# Designing a minibinder for a HotDog ACOT-type domain

How can a small helical protein grip a surface of strands and loops where greasy side chains, exposed backbone and charges of both signs lie close together? Burying a nonpolar patch is generally rewarding, but a polar group buried along with it needs a partner to replace the water it loses. This is the problem posed by a site on a HotDog ACOT-type domain-containing protein from Acetobacter.

Target sequence: MQTAPVGDVTIRVIAMPENTNPAGDIFGGWIISQMDLAAGSVATQRARAKTVTIAMDAVSFHAPVAVGDELTVYTSIGKIGRTSLTINIEAWARPRRDPGLRLVTKGRFVFVAVDENNKPTPVPEQV

Starting binder, 63 residues: MSVFTEAAVAYLRDVMEDPESTVEEVKKAKDNALKFGKINNKSPEEASEDLDKLFRKYLEEQQ

The predicted pose of the binder on its target:
């Protein structure tokens, strides 16, 4: 079992009642949206261009999130192809009163950089 | 053609050009691109044929 997050903190947010489904549980779709926002931000910054999400791979859920939990999304850049970027993502939760973290979700999202005409464009070299 | 179809094909090419990609990764990328090709009003046969050509070329290069 993984005991520590991997990657850089990209989003930190408190789960609120507005993020719940009708049953009162924190909505898994909301968690995925935070992961996509975090990974997309990293991909867009690295590409210096608009990026589009074309795949979500190896997504696994390990624990629920409660209202009041601190959700922290960690990202790391994996492969960079000619036009594509793979971003590794981990979402971790810290309960309101506890210092410990628990893994909520892991995944790999794939982005492609596009130009102003929405055509794939090369990811520039790191400067 | 939609930005998603163009992007999916571009990703497929990236995976095929990467010497560390597995055949399974290439197949997944091909299947992903086929889904988007269907959406773009290209006939399923035309989309499949285009992607089959790319995949066959990849397999030849693996020999």
């Amino acid at each position: 079992m993984q005991t520590a997050p991997v990657g850089d903190v990209t989003i930190r947010v408190i789960a609120m009642p507005e993020n719940t489904n009708p049953a009162g549980d924190i909505f898994g779709g909301w968690i995925i949206s935070q992961m996509d926002l975090a990974a997309g931000s990293v991909a867009t910054q690295r590409a210096r261009a608009k990026t589009v999400t074309i795949a979500m791979d190896a997504v696994s859920f390990h624990a629920p999130v409660a209202v009041g939990d601190e959700l922290t999304v960690y990202t790391s850049i994996g492969k960079i192809g000619r036009t594509s970027l793979t971003i590794n993502i981990e979402a971790w939760a810290r309960p309101r009163r506890d210092p410990g973290l628990r893994l909520v979700t892991k995944g790999r999202f794939v982005f492609v950089a596009v130009d102003e005409n929405n055509k794939p464009t090369p990811v520039p070299e790191q400067v | 053609m939609s930005v998603f179809t163009e992007a999916a094909v571009a990703y497929l090419r990236d995976v095929m050009e990467d010497p560390e990609s597995t055949v399974e990764e290439v197949k997944k990328a091909k299947d992903n691109a086929l889904k988007f090709g269907k959406i773009n009003n290209k006939s399923p046969e035309e989309a499949s044929e285009d992607l089959d050509k790319l995949f066959r070329k990849y397999l030849e290069e693996q020999q």

All structures and binding changes here are a computer model's predictions, not experimental observations. Each design is made from the running best, initially the starting binder, and compared with it. Substitutions are always in the binder.

## 1. D14N + N32I

D14, in helix 1, packs against target G81 and R82 and hydrogen bonds to the backbone of R82, T83 and S84 and the hydroxyls of the last two. N32, in helix 2, bonds to the backbone of target I54. What happens with D14N + N32I?

Prediction: The effect is negative, and no reliable binding pose emerges. Asparagine trades an accepting oxygen for a donor, while isoleucine's side chain cannot hydrogen bond. Either could be responsible.

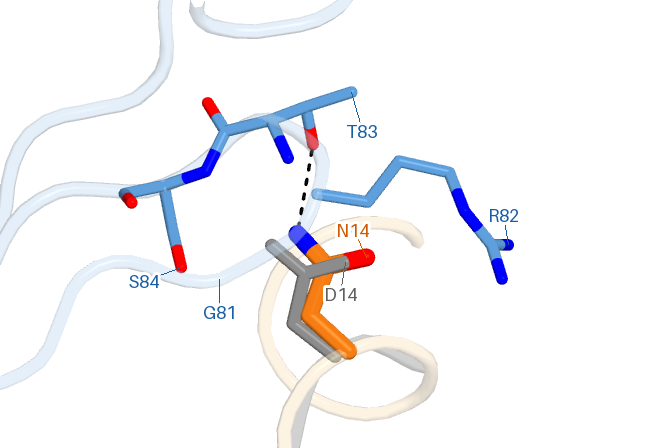
D14N beside target G81, R82, T83 and S84, with the old side chain gray, the new one orange and target residues blue. Dashes in these pictures mark polar contacts in a single prediction; the text goes by what most predictions agree on, which may be fewer bonds.

## 2. E6K + A7K

In helix 1, E6 rests on target K119 and P120, forming a salt bridge with the lysine, and A7 touches target V112. How does E6K + A7K fare?

Prediction: It scores below the running best, with its placement uncertain. K6 may repel K119, and K7 may force a long, charged side chain into a nonpolar spot.

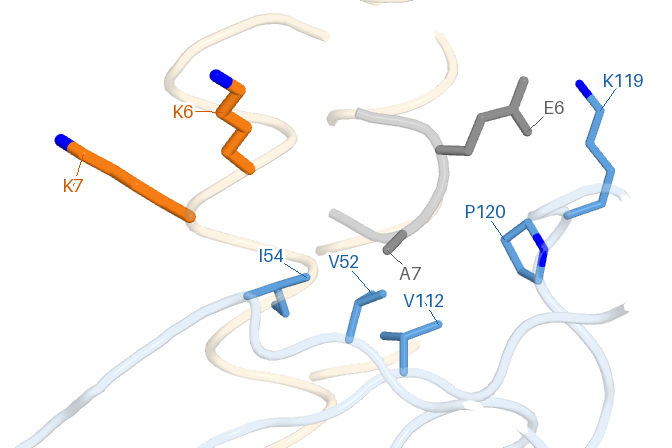
E6K + A7K, overlaid on the earlier pose, with target V52, I54, V112, K119 and P120.

## 3. D14Q

What does D14Q alone do to the aspartate's hydrogen bonds with the target's R82–S84 stretch?

Prediction: Binding is predicted to suffer, and the model cannot settle on a pose. Glutamine is longer and neutral, so it probably cannot mimic a compact carboxylate collecting bonds from backbone NH groups and hydroxyls.

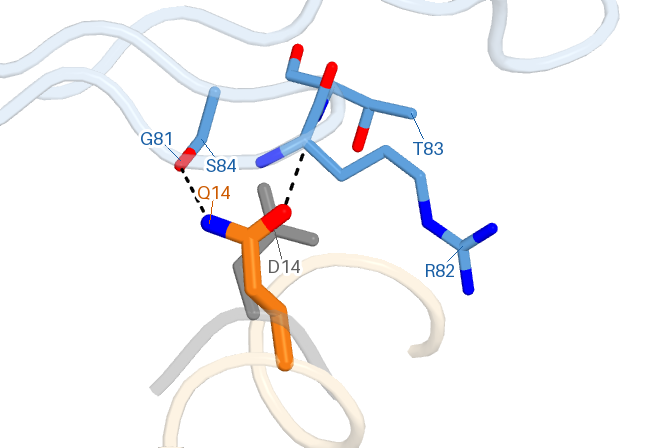
D14Q with target G81, R82, T83 and S84.

## 4. K28S + I39L

In helix 2, K28 only grazes target D57, and I39 has no lasting target contact. What follows from K28S + I39L?

Prediction: The pair is predicted to be tolerated, with no clear change, and is not kept. S28 hydrogen bonds to D57, while L39 still lacks a steady partner. Binder N32 now touches target A55 but loses its bond to the I54 backbone, so gains and losses may cancel.

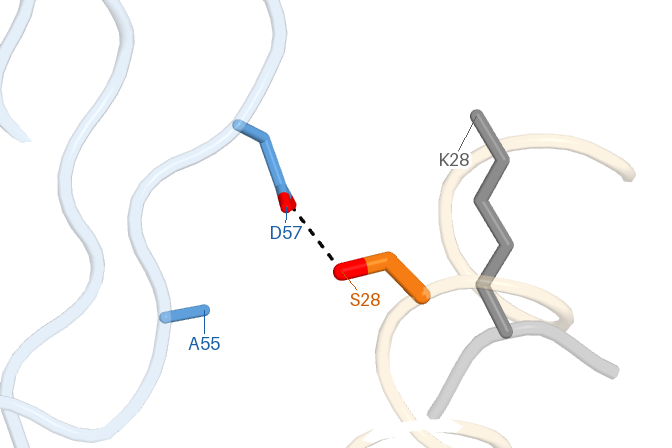
K28S with target A55 and D57.

## 5. F4W + D14L

F4, in helix 1, lies against target V52, and D14 bonds to target R82 through S84. What is the effect of F4W + D14L?

Prediction: These substitutions are expected to hurt, and they leave no dependable pose. Leucine cannot accept the aspartate's hydrogen bonds, which is a plausible cause, though the bulkier tryptophan may contribute.

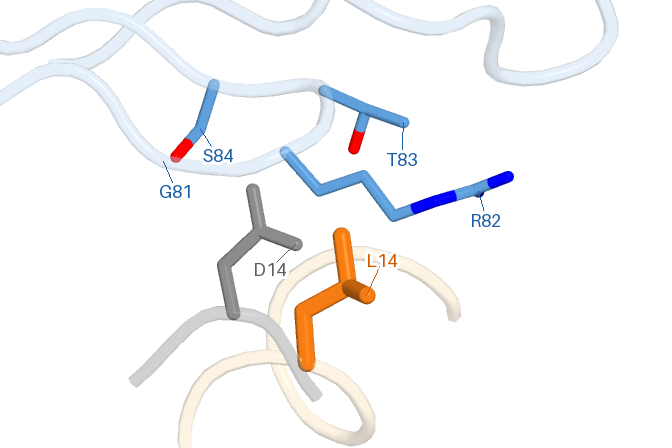
D14L with target G81, R82, T83 and S84.

## 6. E6M + Y11V

E6 pairs with target K119, while Y11, further along helix 1, lies across target I54, S84 and V110. How does E6M + Y11V compare?

Prediction: It falls below the running best, and the complex cannot be modelled with confidence. Methionine gives up the salt bridge, and valine is probably too short to span the ring's contacts. Their shares cannot be separated.

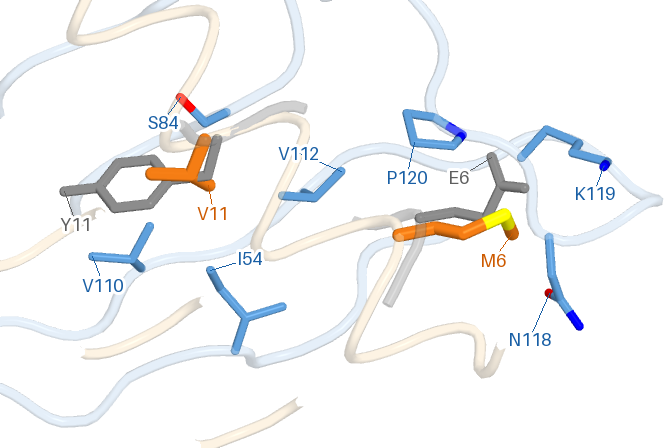
E6M + Y11V with target I54, S84, V110, K119 and P120.

## 7. D14H

With D14H, an imidazole ring replaces the carboxylate that bonds to target R82, T83 and S84. What is the result?

Prediction: The effect is negative, again without a trustworthy pose. Histidine can hydrogen bond, but it is bulkier and lacks the negative charge. Together with the other replacements here, this suggests that both the size and the charge of aspartate suit the site.

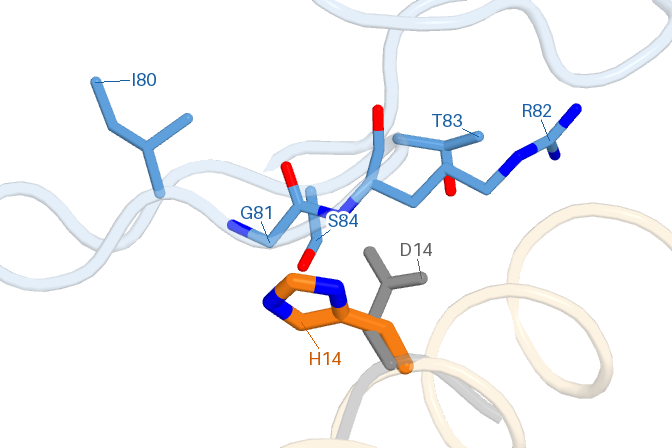
D14H, overlaid on the earlier pose, with target I80 through S84.

## 8. Y11M

Y11 covers target I54, S84 and V110. What happens when Y11M puts a flexible, nonpolar chain there?

Prediction: The substitution is predicted to be damaging, and the binder's position becomes uncertain. Greasiness alone seems insufficient. A broad, rigid ring probably fills this patch better than methionine or valine.

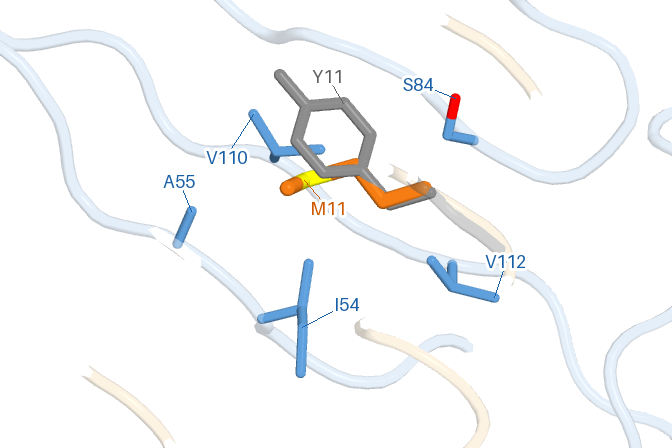
Y11M with target I54, A55, S84, V110 and V112.

## 9. V3A + A7L

Near the start of helix 1, V3 touches target N118 and A7 touches target V112. What comes of shrinking one and enlarging the other in V3A + A7L?

Prediction: The design scores about level with the running best and is not kept. Its pose is unreliable, however, so this is weak evidence that either substitution fits.

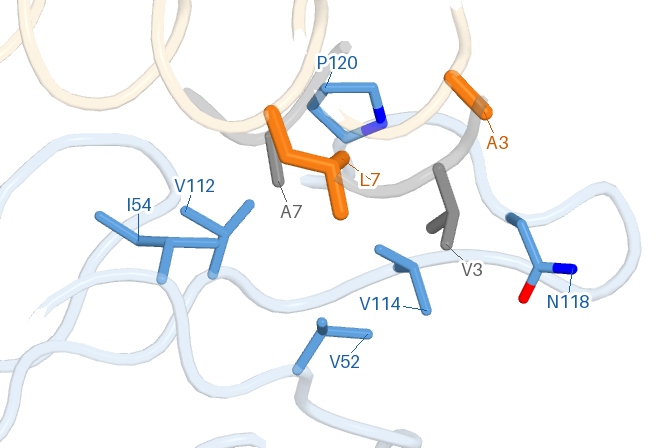
V3A + A7L with target V52, I54, V112, V114, N118 and P120.

## 10. N32M

N32 reaches from helix 2 to hydrogen bond with the backbone of target I54. What does N32M do?

Prediction: It is predicted to improve binding greatly and becomes the running best. M32 packs against target A55 and D57. Elsewhere, binder F4 gains contact with target I54, and binder F36 with target T53 and A55. The benefit may come from both helices settling better against the strand, outweighing the lost hydrogen bond.

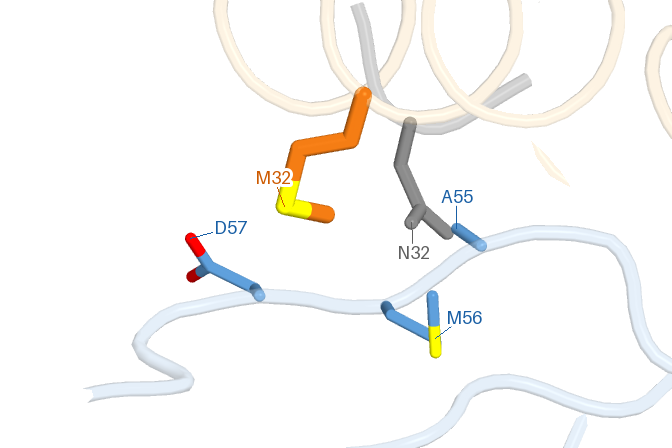
N32M with target A55, M56 and D57, the earlier binder overlaid on the variant's pose.

## 11. A7I + M32S

A7 touches target V112, and M32 now lies on target A55 and D57. How does A7I + M32S fare?

Prediction: The effect is negative. I7 reaches target V112, V114 and P120, while S32 only brushes I54 and A55. Binder V3 gains target K119 and F36 gains V52, but the binder-to-target contacts F4–I54, Y11–S84 and F36–T53 disappear. The branched isoleucine may shift the binder, though neither substitution is isolated.

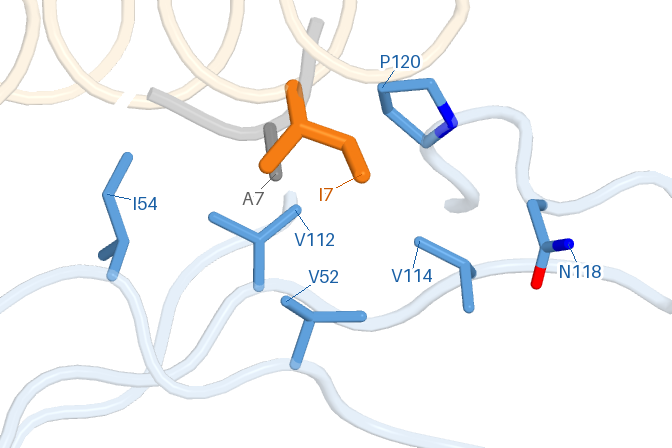
A7I with target V52, I54, V112, V114, N118 and P120.

## 12. K28Y + F36L

In the running best, K28 forms a salt bridge with target D57 and sits near the like-charged R108. F36, also in helix 2, covers target T53 through M56. What is the effect of K28Y + F36L?

Prediction: The design scores far below the running best, with no credible pose. Leucine may cover the strand less fully than phenylalanine, and tyrosine removes the salt bridge while adding bulk. Either could account for the loss.

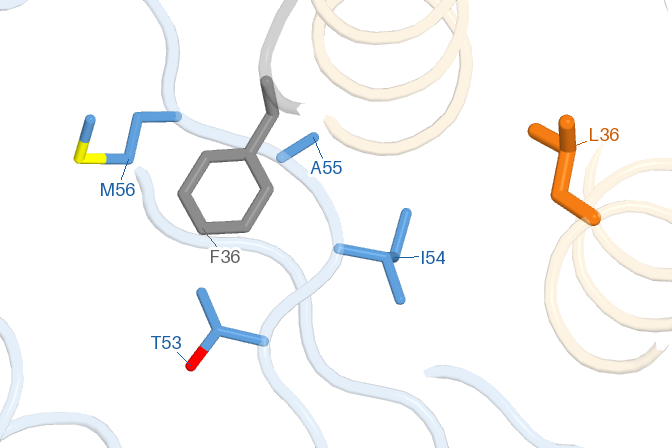
F36L, overlaid on the earlier pose, with target T53, I54, A55 and M56.

## 13. M32S + I39R

M32 rests on target A55 and D57, while I39 has no consistent partner on the target. What happens with M32S + I39R?

Prediction: The pair is predicted to be advantageous, and this design becomes the running best. S32 hydrogen bonds to D57, and R39 makes no steady target contact. Binder K28 loses its salt bridge to D57, and D18, in a binder loop, stops packing on target K79 but keeps their salt bridge.

A small hydroxyl may suit D57 well. Yet serine makes no such bond in design 11, so its value seems to depend on context, and an indirect contribution from R39 remains possible.

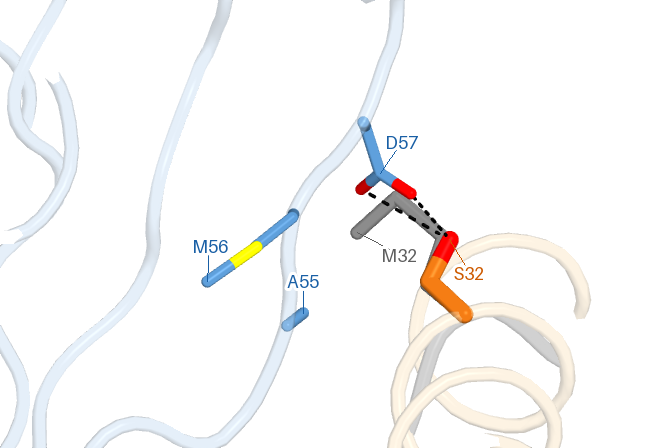
M32S with target A55, M56 and D57.

## 14. K28Y

K28 now sits near target R108, without its salt bridge to D57. What does K28Y alone do?

Prediction: It is predicted to impair binding severely. Y28 packs on target A55 and D57, but binder S32 loses its hydrogen bond to D57. The ring probably crowds this part of the strand, at a cost that neither new packing nor removing a like charge repays. Crowding could also contribute in design 12.

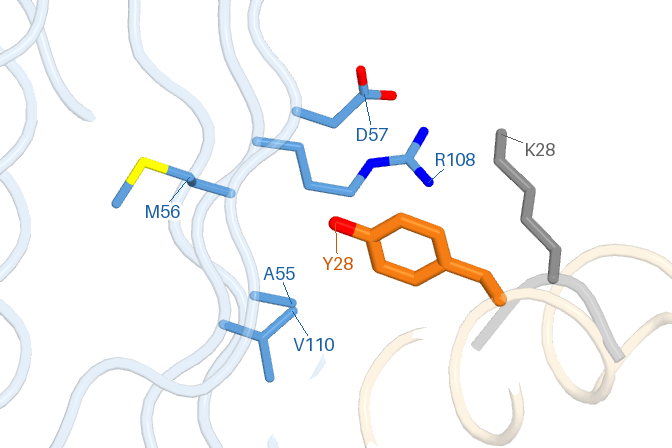
K28Y with target A55, M56, D57, R108 and V110.

## 15. E6Y

E6 still lies against target K119 and P120, with a salt bridge to the lysine. How does E6Y compare?

Prediction: The effect is strongly negative, and no convincing pose remains. An aromatic ring can pack against proline or lysine, but it supplies no negative charge. The paired designs containing K6 and M6 also score lower, consistent with the salt bridge mattering.

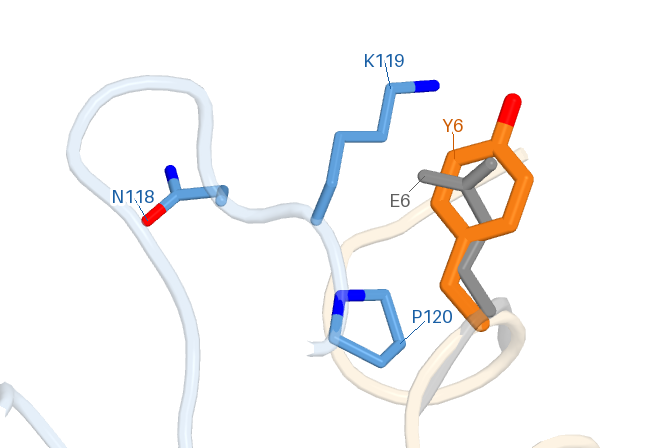
E6Y with target N118, K119 and P120.

## 16. S32D

S32 hydrogen bonds to target D57, with target R108 nearby. What follows from S32D?

Prediction: The substitution is expected to hurt badly. D32 touches A55 and forms a salt bridge with R108, but also lies close to the negative D57. Binder K28 regains its bridge to D57, and D18 its packing on target K79, while the binder-to-target contacts F4–I54, Y11–S84 and F36–A55 are lost. Repulsion between the carboxylates and disturbed aromatic packing probably outweigh the added salt bridges.

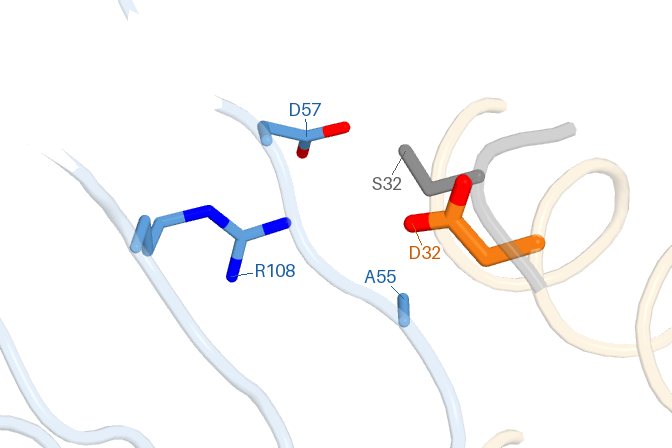
S32D with target A55, D57 and R108.

## 17. V3E + N41D

V3 touches target N118, and N41, in a binder loop, has no regular target contact. What is the effect of V3E + N41D?

Prediction: Binding is predicted to be essentially unchanged, and the pair is not kept. E3 still packs on N118 and adds a hydrogen bond, while D41 finds no steady partner. A bond at the rim may gain little because water competes for both groups.

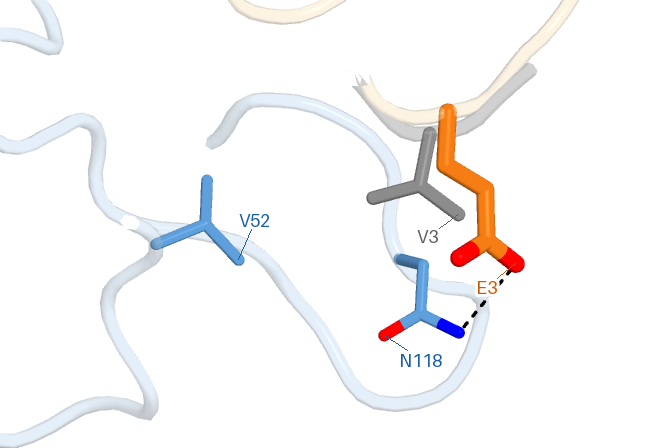
V3E with target V52 and N118.

## What this target wants from a binder

The best design overall is design 13, which differs from the start by N32S + I39R. It scores far above the starting binder, and its interface is predicted with confidence.

Final sequence: MSVFTEAAVAYLRDVMEDPESTVEEVKKAKDSALKFGKRNNKSPEEASEDLDKLFRKYLEEQQ

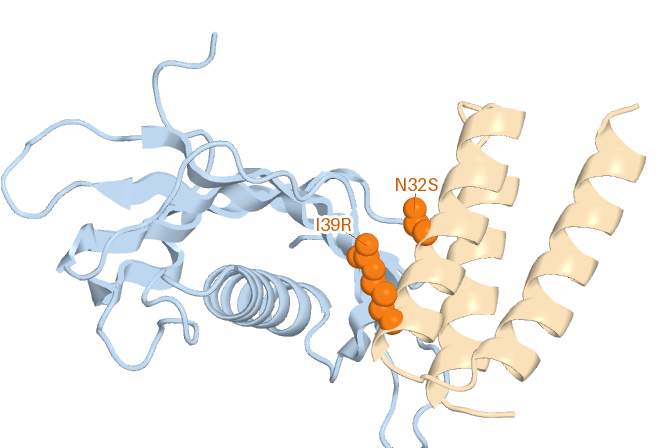
The final complex, with the target pale blue, the binder pale orange and side chains that differ from the start as orange spheres.

On helix 1, the predictions favor a short carboxylate at position 14 to bond with the target's R82–S84 stretch, glutamate at 6 for target K119, and tyrosine at 11 over target I54, S84 and V110. Binder F4, A7 and A10 complete the modelled packing on target I54, V112 and P120. Alanine is the cautious choice at 7, although larger residues there appear only in paired substitutions.

On helix 2, the predictions favor a neutral side chain at 32 that meets target D57, either methionine or, alongside R39, serine. F36 covers target T53 through M56 and looks worth keeping, though its role is never tested alone.

The predictions argue against replacing D14, giving up the acid at 6 or the ring at 11, placing tyrosine at 28, or setting aspartate at 32 beside target D57. An extra contact is not enough by itself: the favored designs keep the binder's aromatic rings seated on the target's strands and its polar groups well paired.